Scientist: The target is an HTH iclR-type domain-containing protein, with this sequence: MQKRIKIKLLRIFDILKSNGPMHVRGIARFTSIHPATVSSIVSRLGHFFETENVELMPEIKVKVIRLKDPNVNIEDVERYIEVKKQIRNV

The starting minibinder is: NNNEGKTPEEVERDAKERLRVLVKLVPVLREKVAELKDDPDEARRILAKLMLWYAEDEQEDAQRSIRTGKFEKASEEARRLTRVVRQLLRELEQ

Predicted structure:
Amino acid sequence: MQKRIKIKLLRIFDILKSNGPMHVRGIARFTSIHPATVSSIVSRLGHFFETENVELMPEIKVKVIRLKDPNVNIEDVERYIEVKKQIRNV
Amino acid sequence: NNNEGKTPEEVERDAKERLRVLVKLVPVLREKVAELKDDPDEARRILAKLMLWYAEDEQEDAQRSIRTGKFEKASEEARRLTRVVRQLLRELEQ
């Protein structure tokens, strides 16, 4: 995994560990990562995240993201990616 | 559209006035959310933070509409958000 992607992922993990569930724009604001990049990372690494819709009031729903495992680290992600590559290559 | 019969200058003035109301209201919401930081109900703390972040994001959207000269859009955004923030404040006072 590229170093710049690792840094971004570490920032996302850190803010979700600190704040709990957050929507994409909130994650982007606190990490200074573009919202499209946050969405892409969460989607591609969906294994590590849970998403749900939270209703703030009638007609206002916010999609929030949380960590499946609050103790996740970058090594867990790198191991996951490597295993996924080995399965695909078999 | 809600601006029928208004001059462009009137539309701009209305949008800026509505934004000024939000600039005063969103800090009140922020203070209410801060009062909940020690609330024992974790779900309530999480929901309150989400309410505040939603309001701050929508306020930024209205400010951006003003900066880009989209005054009709900004005016409607500010009007809707003012109604929403007042409702959120009522819910947090329970």

All structures and changes in binding here are predictions, not measurements.

What do D57W and V84M do to the binder?

Colleague: D57, in helix 2, hydrogen-bonds to target H23 and forms a salt bridge with target R25, while V84, in helix 3, rests against target M57 and I60. The variant is predicted to bind more weakly. Its placement is uncertain, but both replacements add bulk, so crowding is plausible.

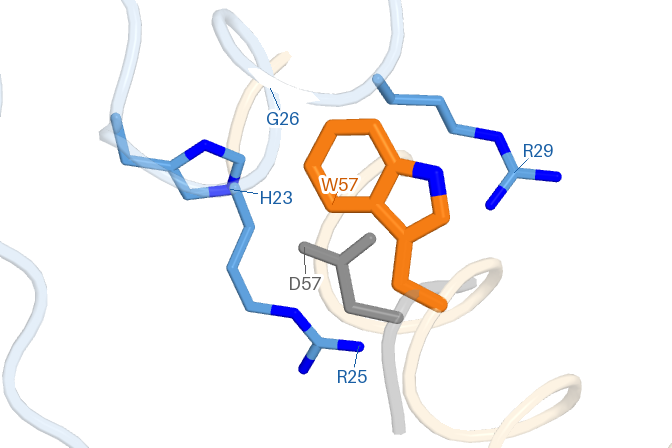
D57W near target H23, R25, G26 and R29, with the old side chain gray, the new one orange and target residues blue. Here and below, any dashes link polar atoms that lie close in one sampled model; a bond that most other predictions lack is treated as absent in the text.

Scientist: What about M51L with W53Q?

Colleague: Both are in helix 2, where M51 grazes target L56 and W53 lies against target N19, M22 and F30. Predicted affinity decreases, and no reliable arrangement emerges. Glutamine may be a poor substitute for a ring beside the target's methionine and phenylalanine.

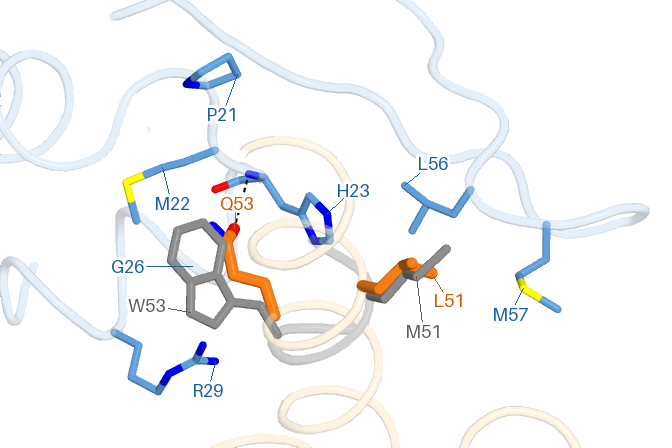
W53Q and M51L with target residues including M22, H23 and L56.

Scientist: And E56W with E58Y?

Colleague: These helix 2 glutamates form salt bridges, E56 with target R29 and E58 with target R25. The modelled interface deteriorates. The geometry is uncertain, but neutral aromatics cannot supply the charge that complements those arginines.

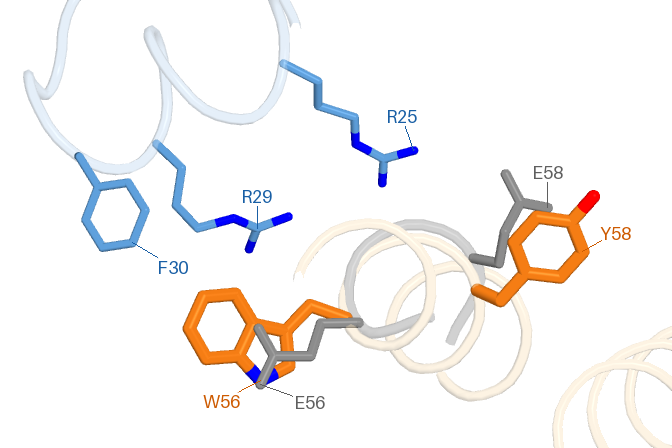
E56W and E58Y beside target R25, R29 and F30.

Scientist: How does L47Y with V84A fare?

Colleague: L47, in helix 2, leans on target L56, and V84 meets target M57 and I60. The pair is predicted to weaken binding, with no dependable docking. Alanine may leave that hydrophobic patch underfilled, or tyrosine may fit poorly.

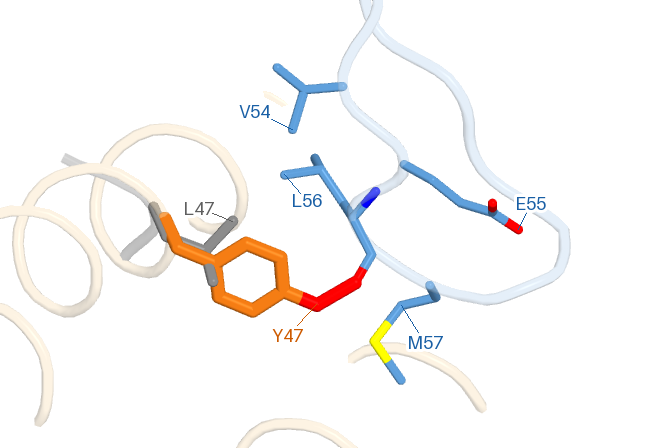
L47Y near target V54, E55, L56 and M57.

Scientist: Suppose the replacements are L50F and E58P.

Colleague: L50, in helix 2, nestles against target strand residues V54 and V64, and E58 pairs with target R25. Predicted affinity falls, and the binding mode is unclear. Proline removes the charge and tends to disrupt helices, so phenylalanine need not be responsible.

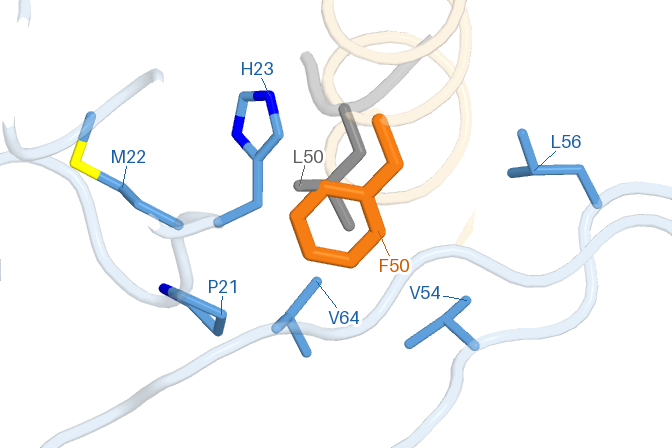
L50F with target residues including M22, V54 and V64.

Scientist: What happens with L50W, W53V and D57K?

Colleague: L50 touches the target's two valines, W53 its N19, M22 and F30, and D57 its H23 and R25. This variant is predicted to bind more weakly. Without a trustworthy placement the cause is open, though lysine would bring positive charge close to target R25.

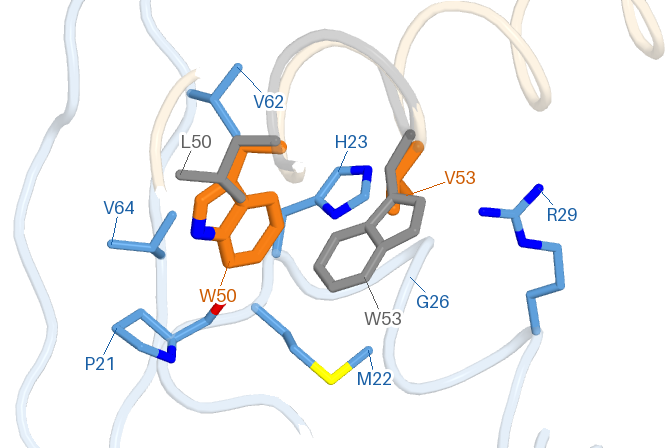
L50W and W53V laid onto the earlier design's pose, near target M22, H23 and V64.

Scientist: What about L47R with D57S?

Colleague: L47 contacts target L56, while D57 engages target H23 and both the charge and backbone of target R25. Predicted affinity increases greatly, making this the incumbent. R47 keeps the L56 contact and adds hydrogen bonds to the backbone of target E55 and L56. S57 gives up the salt bridge and H23 bond but still bonds to the R25 backbone. Binder L50, Y54 and E60 gain contacts with target M22, V62 and R29, respectively. Arginine may anchor the strand while the small serine lets the helix settle, but their contributions cannot be separated.

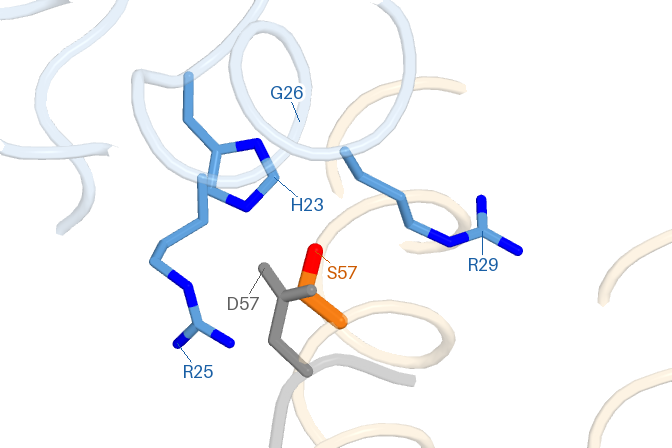
D57S beside target H23, R25, G26 and R29.

Scientist: From there, what do E56D and S57Q do?

Colleague: E56 pairs with target R29, and S57 bonds to the backbone of target R25. Against the incumbent, the modelled interface deteriorates. D56 has no lasting contact, Q57 only brushes target R25 and R29, and the recent gains at target M22 and V62 disappear. Aspartate keeps the charge but probably lacks the reach.

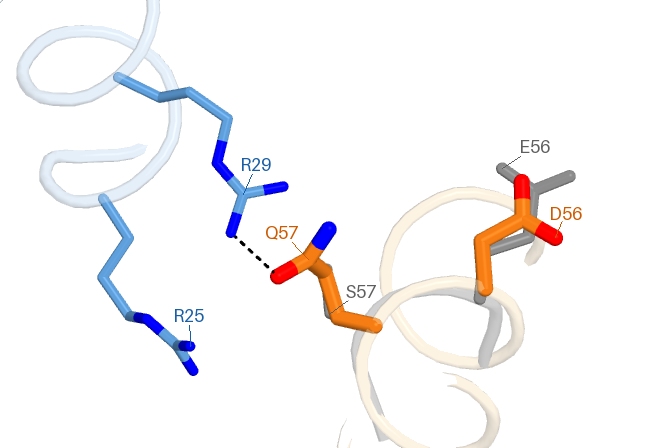
S57Q and E56D near target R25 and R29, with the old binder laid onto the new pose.

Scientist: And L50Y with Y54F?

Colleague: L50 now touches target M22 and V64, while Y54, also in helix 2, covers target L56, I60 and V62. The variant is predicted to bind much more weakly and cannot be placed reliably. Like the earlier aromatics at 50, tyrosine may be too large, though losing the Y54 hydroxyl could also matter.

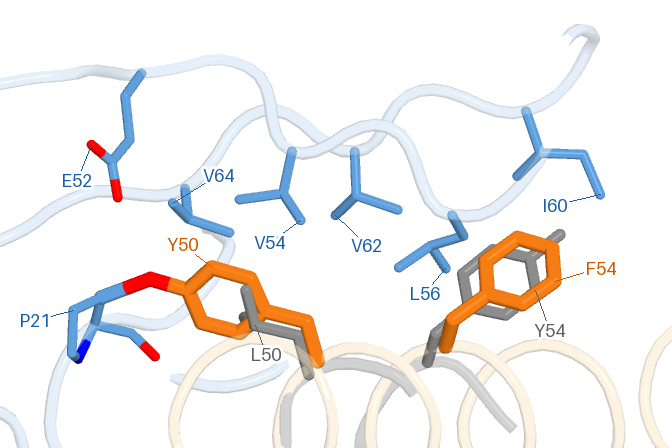
L50Y and Y54F with target residues including L56, I60, V62 and V64.

Scientist: How about I46E and E60P?

Colleague: Both sit in helix 2, I46 against target P21 and E60 in a salt bridge with target R29. Predicted affinity drops sharply. The complex is poorly defined, but proline again threatens the helix while removing an arginine's partner.

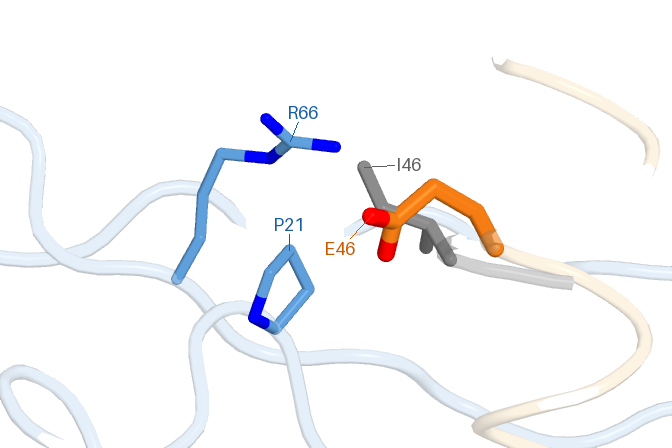
I46E laid onto the earlier design's pose, near target P21 and R66.

Scientist: What comes of K49R with L50I?

Colleague: K49, in helix 2, hydrogen-bonds to the backbone of target N19, and L50 contacts target M22 and V64. These replacements are predicted to strengthen binding, and both join the incumbent. I50 keeps those contacts and adds target L56, so its branched shape may suit the patch. However, R49 only skims target N19 and binder S57 loses its backbone bond, so the contacts explain the gain incompletely.

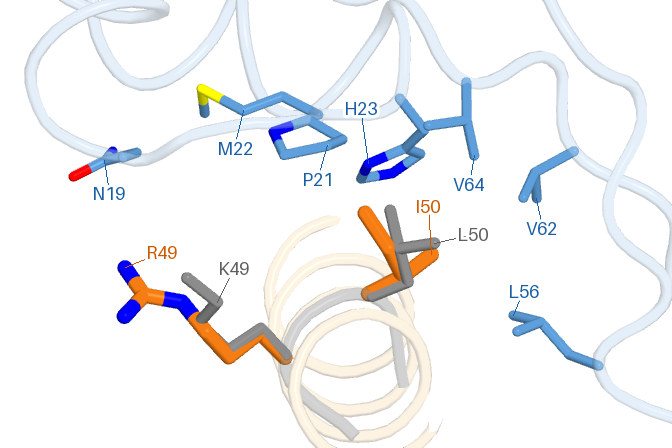
L50I and K49R with target residues including N19, M22, L56 and V64.

Scientist: What if E56L, S57Y and E60Y go in together?

Colleague: E56 and E60 both pair with target R29, and S57 sits against target R25. The modelled interface deteriorates badly. Y57 spreads across target H23, G26, R29 and F30, and Y60 still touches R29, but L56 makes no stable contact. The added aromatic surface apparently cannot make up for both salt bridges, and it may displace the helix.

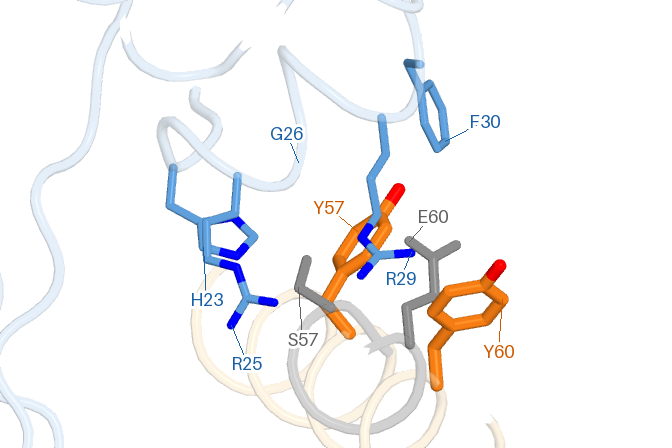
S57Y and E60Y near target H23, R25, G26, R29 and F30.

Scientist: And M51L with E60T?

Colleague: M51 has only a glancing contact with target L56, while E60 pairs with target R29. Binding is predicted to weaken greatly, with no credible placement. Losing the salt bridge is a likely cause, although both variants containing M51L lose ground, so it cannot be assumed harmless.

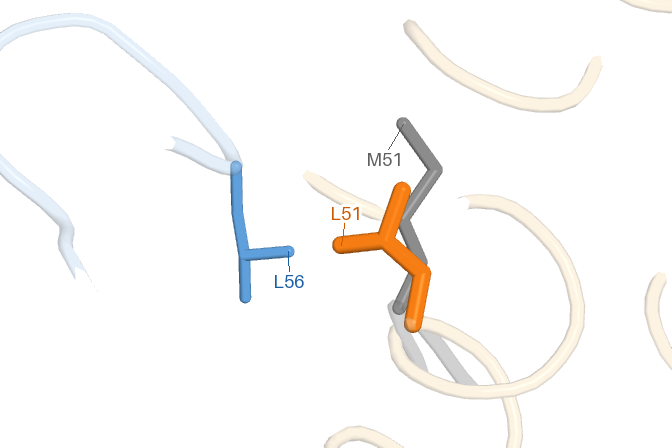
M51L beside target L56.

Scientist: What do R47Q and Y54H change?

Colleague: R47 bonds to the backbone of target E55 and L56, and Y54 covers target L56, I60 and V62. Predicted affinity decreases steeply. Q47 makes only faint contact, H54 misses target V62, and binder V84 loses target M57. Both shorter side chains seem to loosen the hold on the strands.

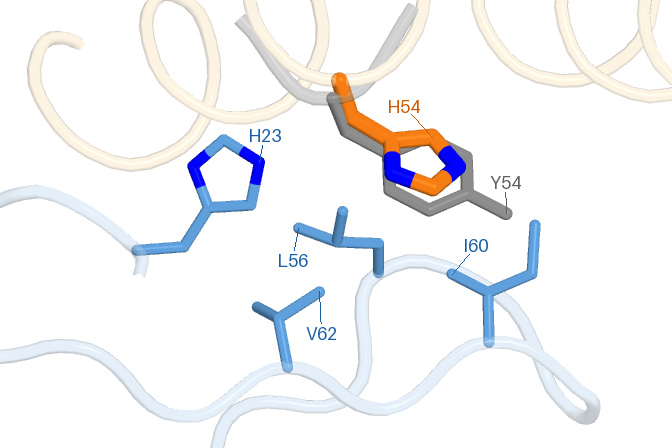
Y54H near target H23, L56, I60 and V62.

Scientist: How do R47K, E56D and E58L fare?

Colleague: R47 holds the target's strand backbone, while E56 and E58 pair with target R29 and R25. The variant is predicted to bind far more weakly. K47 touches target L56 without the hydrogen bonds, and neither D56 nor L58 keeps a steady partner, although binder E42 gains a salt bridge with target R66. Preserving charge at 47 and 56 seems insufficient without the right shape and length.

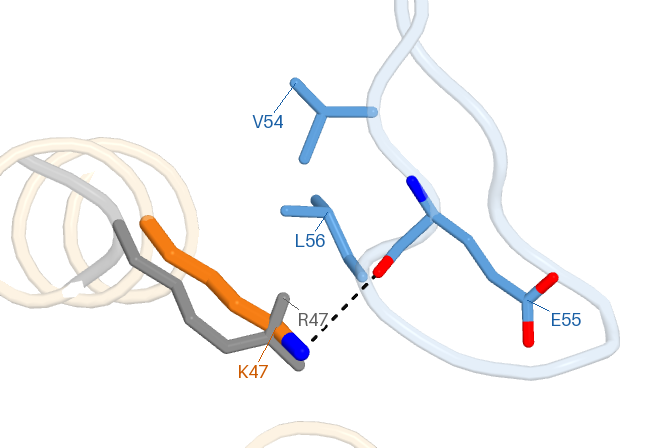
R47K beside target V54, E55 and L56.

Scientist: What about A34E, I46S and W53H?

Colleague: A34, in helix 1, has no regular target contact. I46 meets target P21, and W53 meets target N19, M22 and F30. The modelled interface improves, and all three enter the incumbent. H53 retains target M22 and F30, suggesting that a smaller ring suffices. Yet E34 stays off the interface, S46 scarcely reaches P21 and binder I50 loses target L56, so the contacts do not explain the gain.

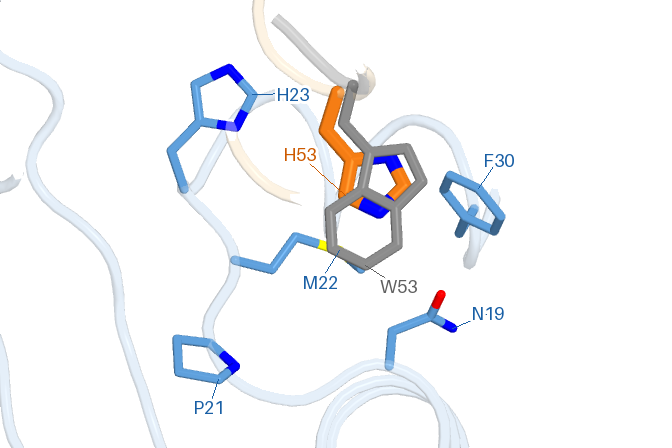
W53H near target N19, P21, M22, H23 and F30.

Scientist: And R49K with E58Y?

Colleague: In this incumbent, R49 lies against target N19 and bonds to its backbone, while E58 pairs with target R25. Predicted affinity decreases greatly. K49 only brushes target S18 and N19, and Y58 finds no consistent partner. Losing both polar links probably explains it.

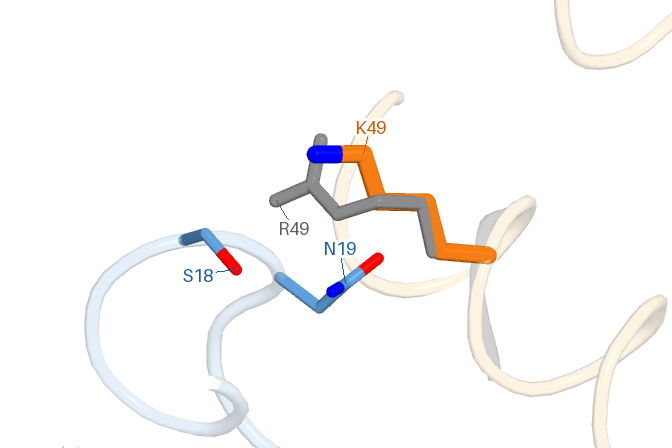
R49K beside target S18 and N19.

Scientist: Which design comes out best overall?

Colleague: The one carrying A34E, I46S, L47R, K49R, L50I, W53H and D57S. It is predicted to bind much more tightly than the start, with a confidently modelled interface. Its sequence is: NNNEGKTPEEVERDAKERLRVLVKLVPVLREKVEELKDDPDEARRSRARIMLHYAESEQEDAQRSIRTGKFEKASEEARRLTRVVRQLLRELEQ

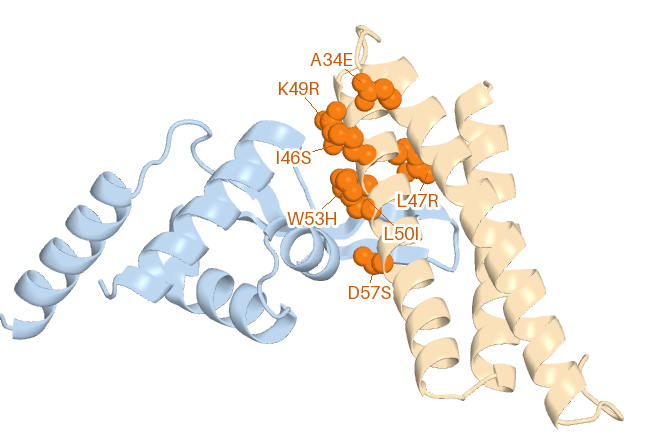
The whole final complex, with the target pale blue, the binder pale orange and side chains that differ from the start as orange spheres.

Scientist: So what does this target want from a binder?

Colleague: The predictions favor an interface carried mainly by helix 2, though every variant combines replacements, so individual preferences are inferences. Facing the target's strands, they favor arginine at 47 for backbone hydrogen bonds, a compact aliphatic residue at 50, and tyrosine at 54 over target L56, I60 and V62. Binder V84 and Q87 add support at target M57. Arginine at 49 reaches the backbone of target N19, and a ring at 53 covers target M22 and F30.

Around the target's arginines, they favor acids: binder E56 and E60 for R29, and binder E58 and D61 for R25. Between these, a small serine at 57 bonds to target H23 and the R25 backbone in the final model. The changes to avoid are aromatics at 50, large side chains at 57, prolines within helix 2, and shortening or neutralizing the glutamates that reach those arginines.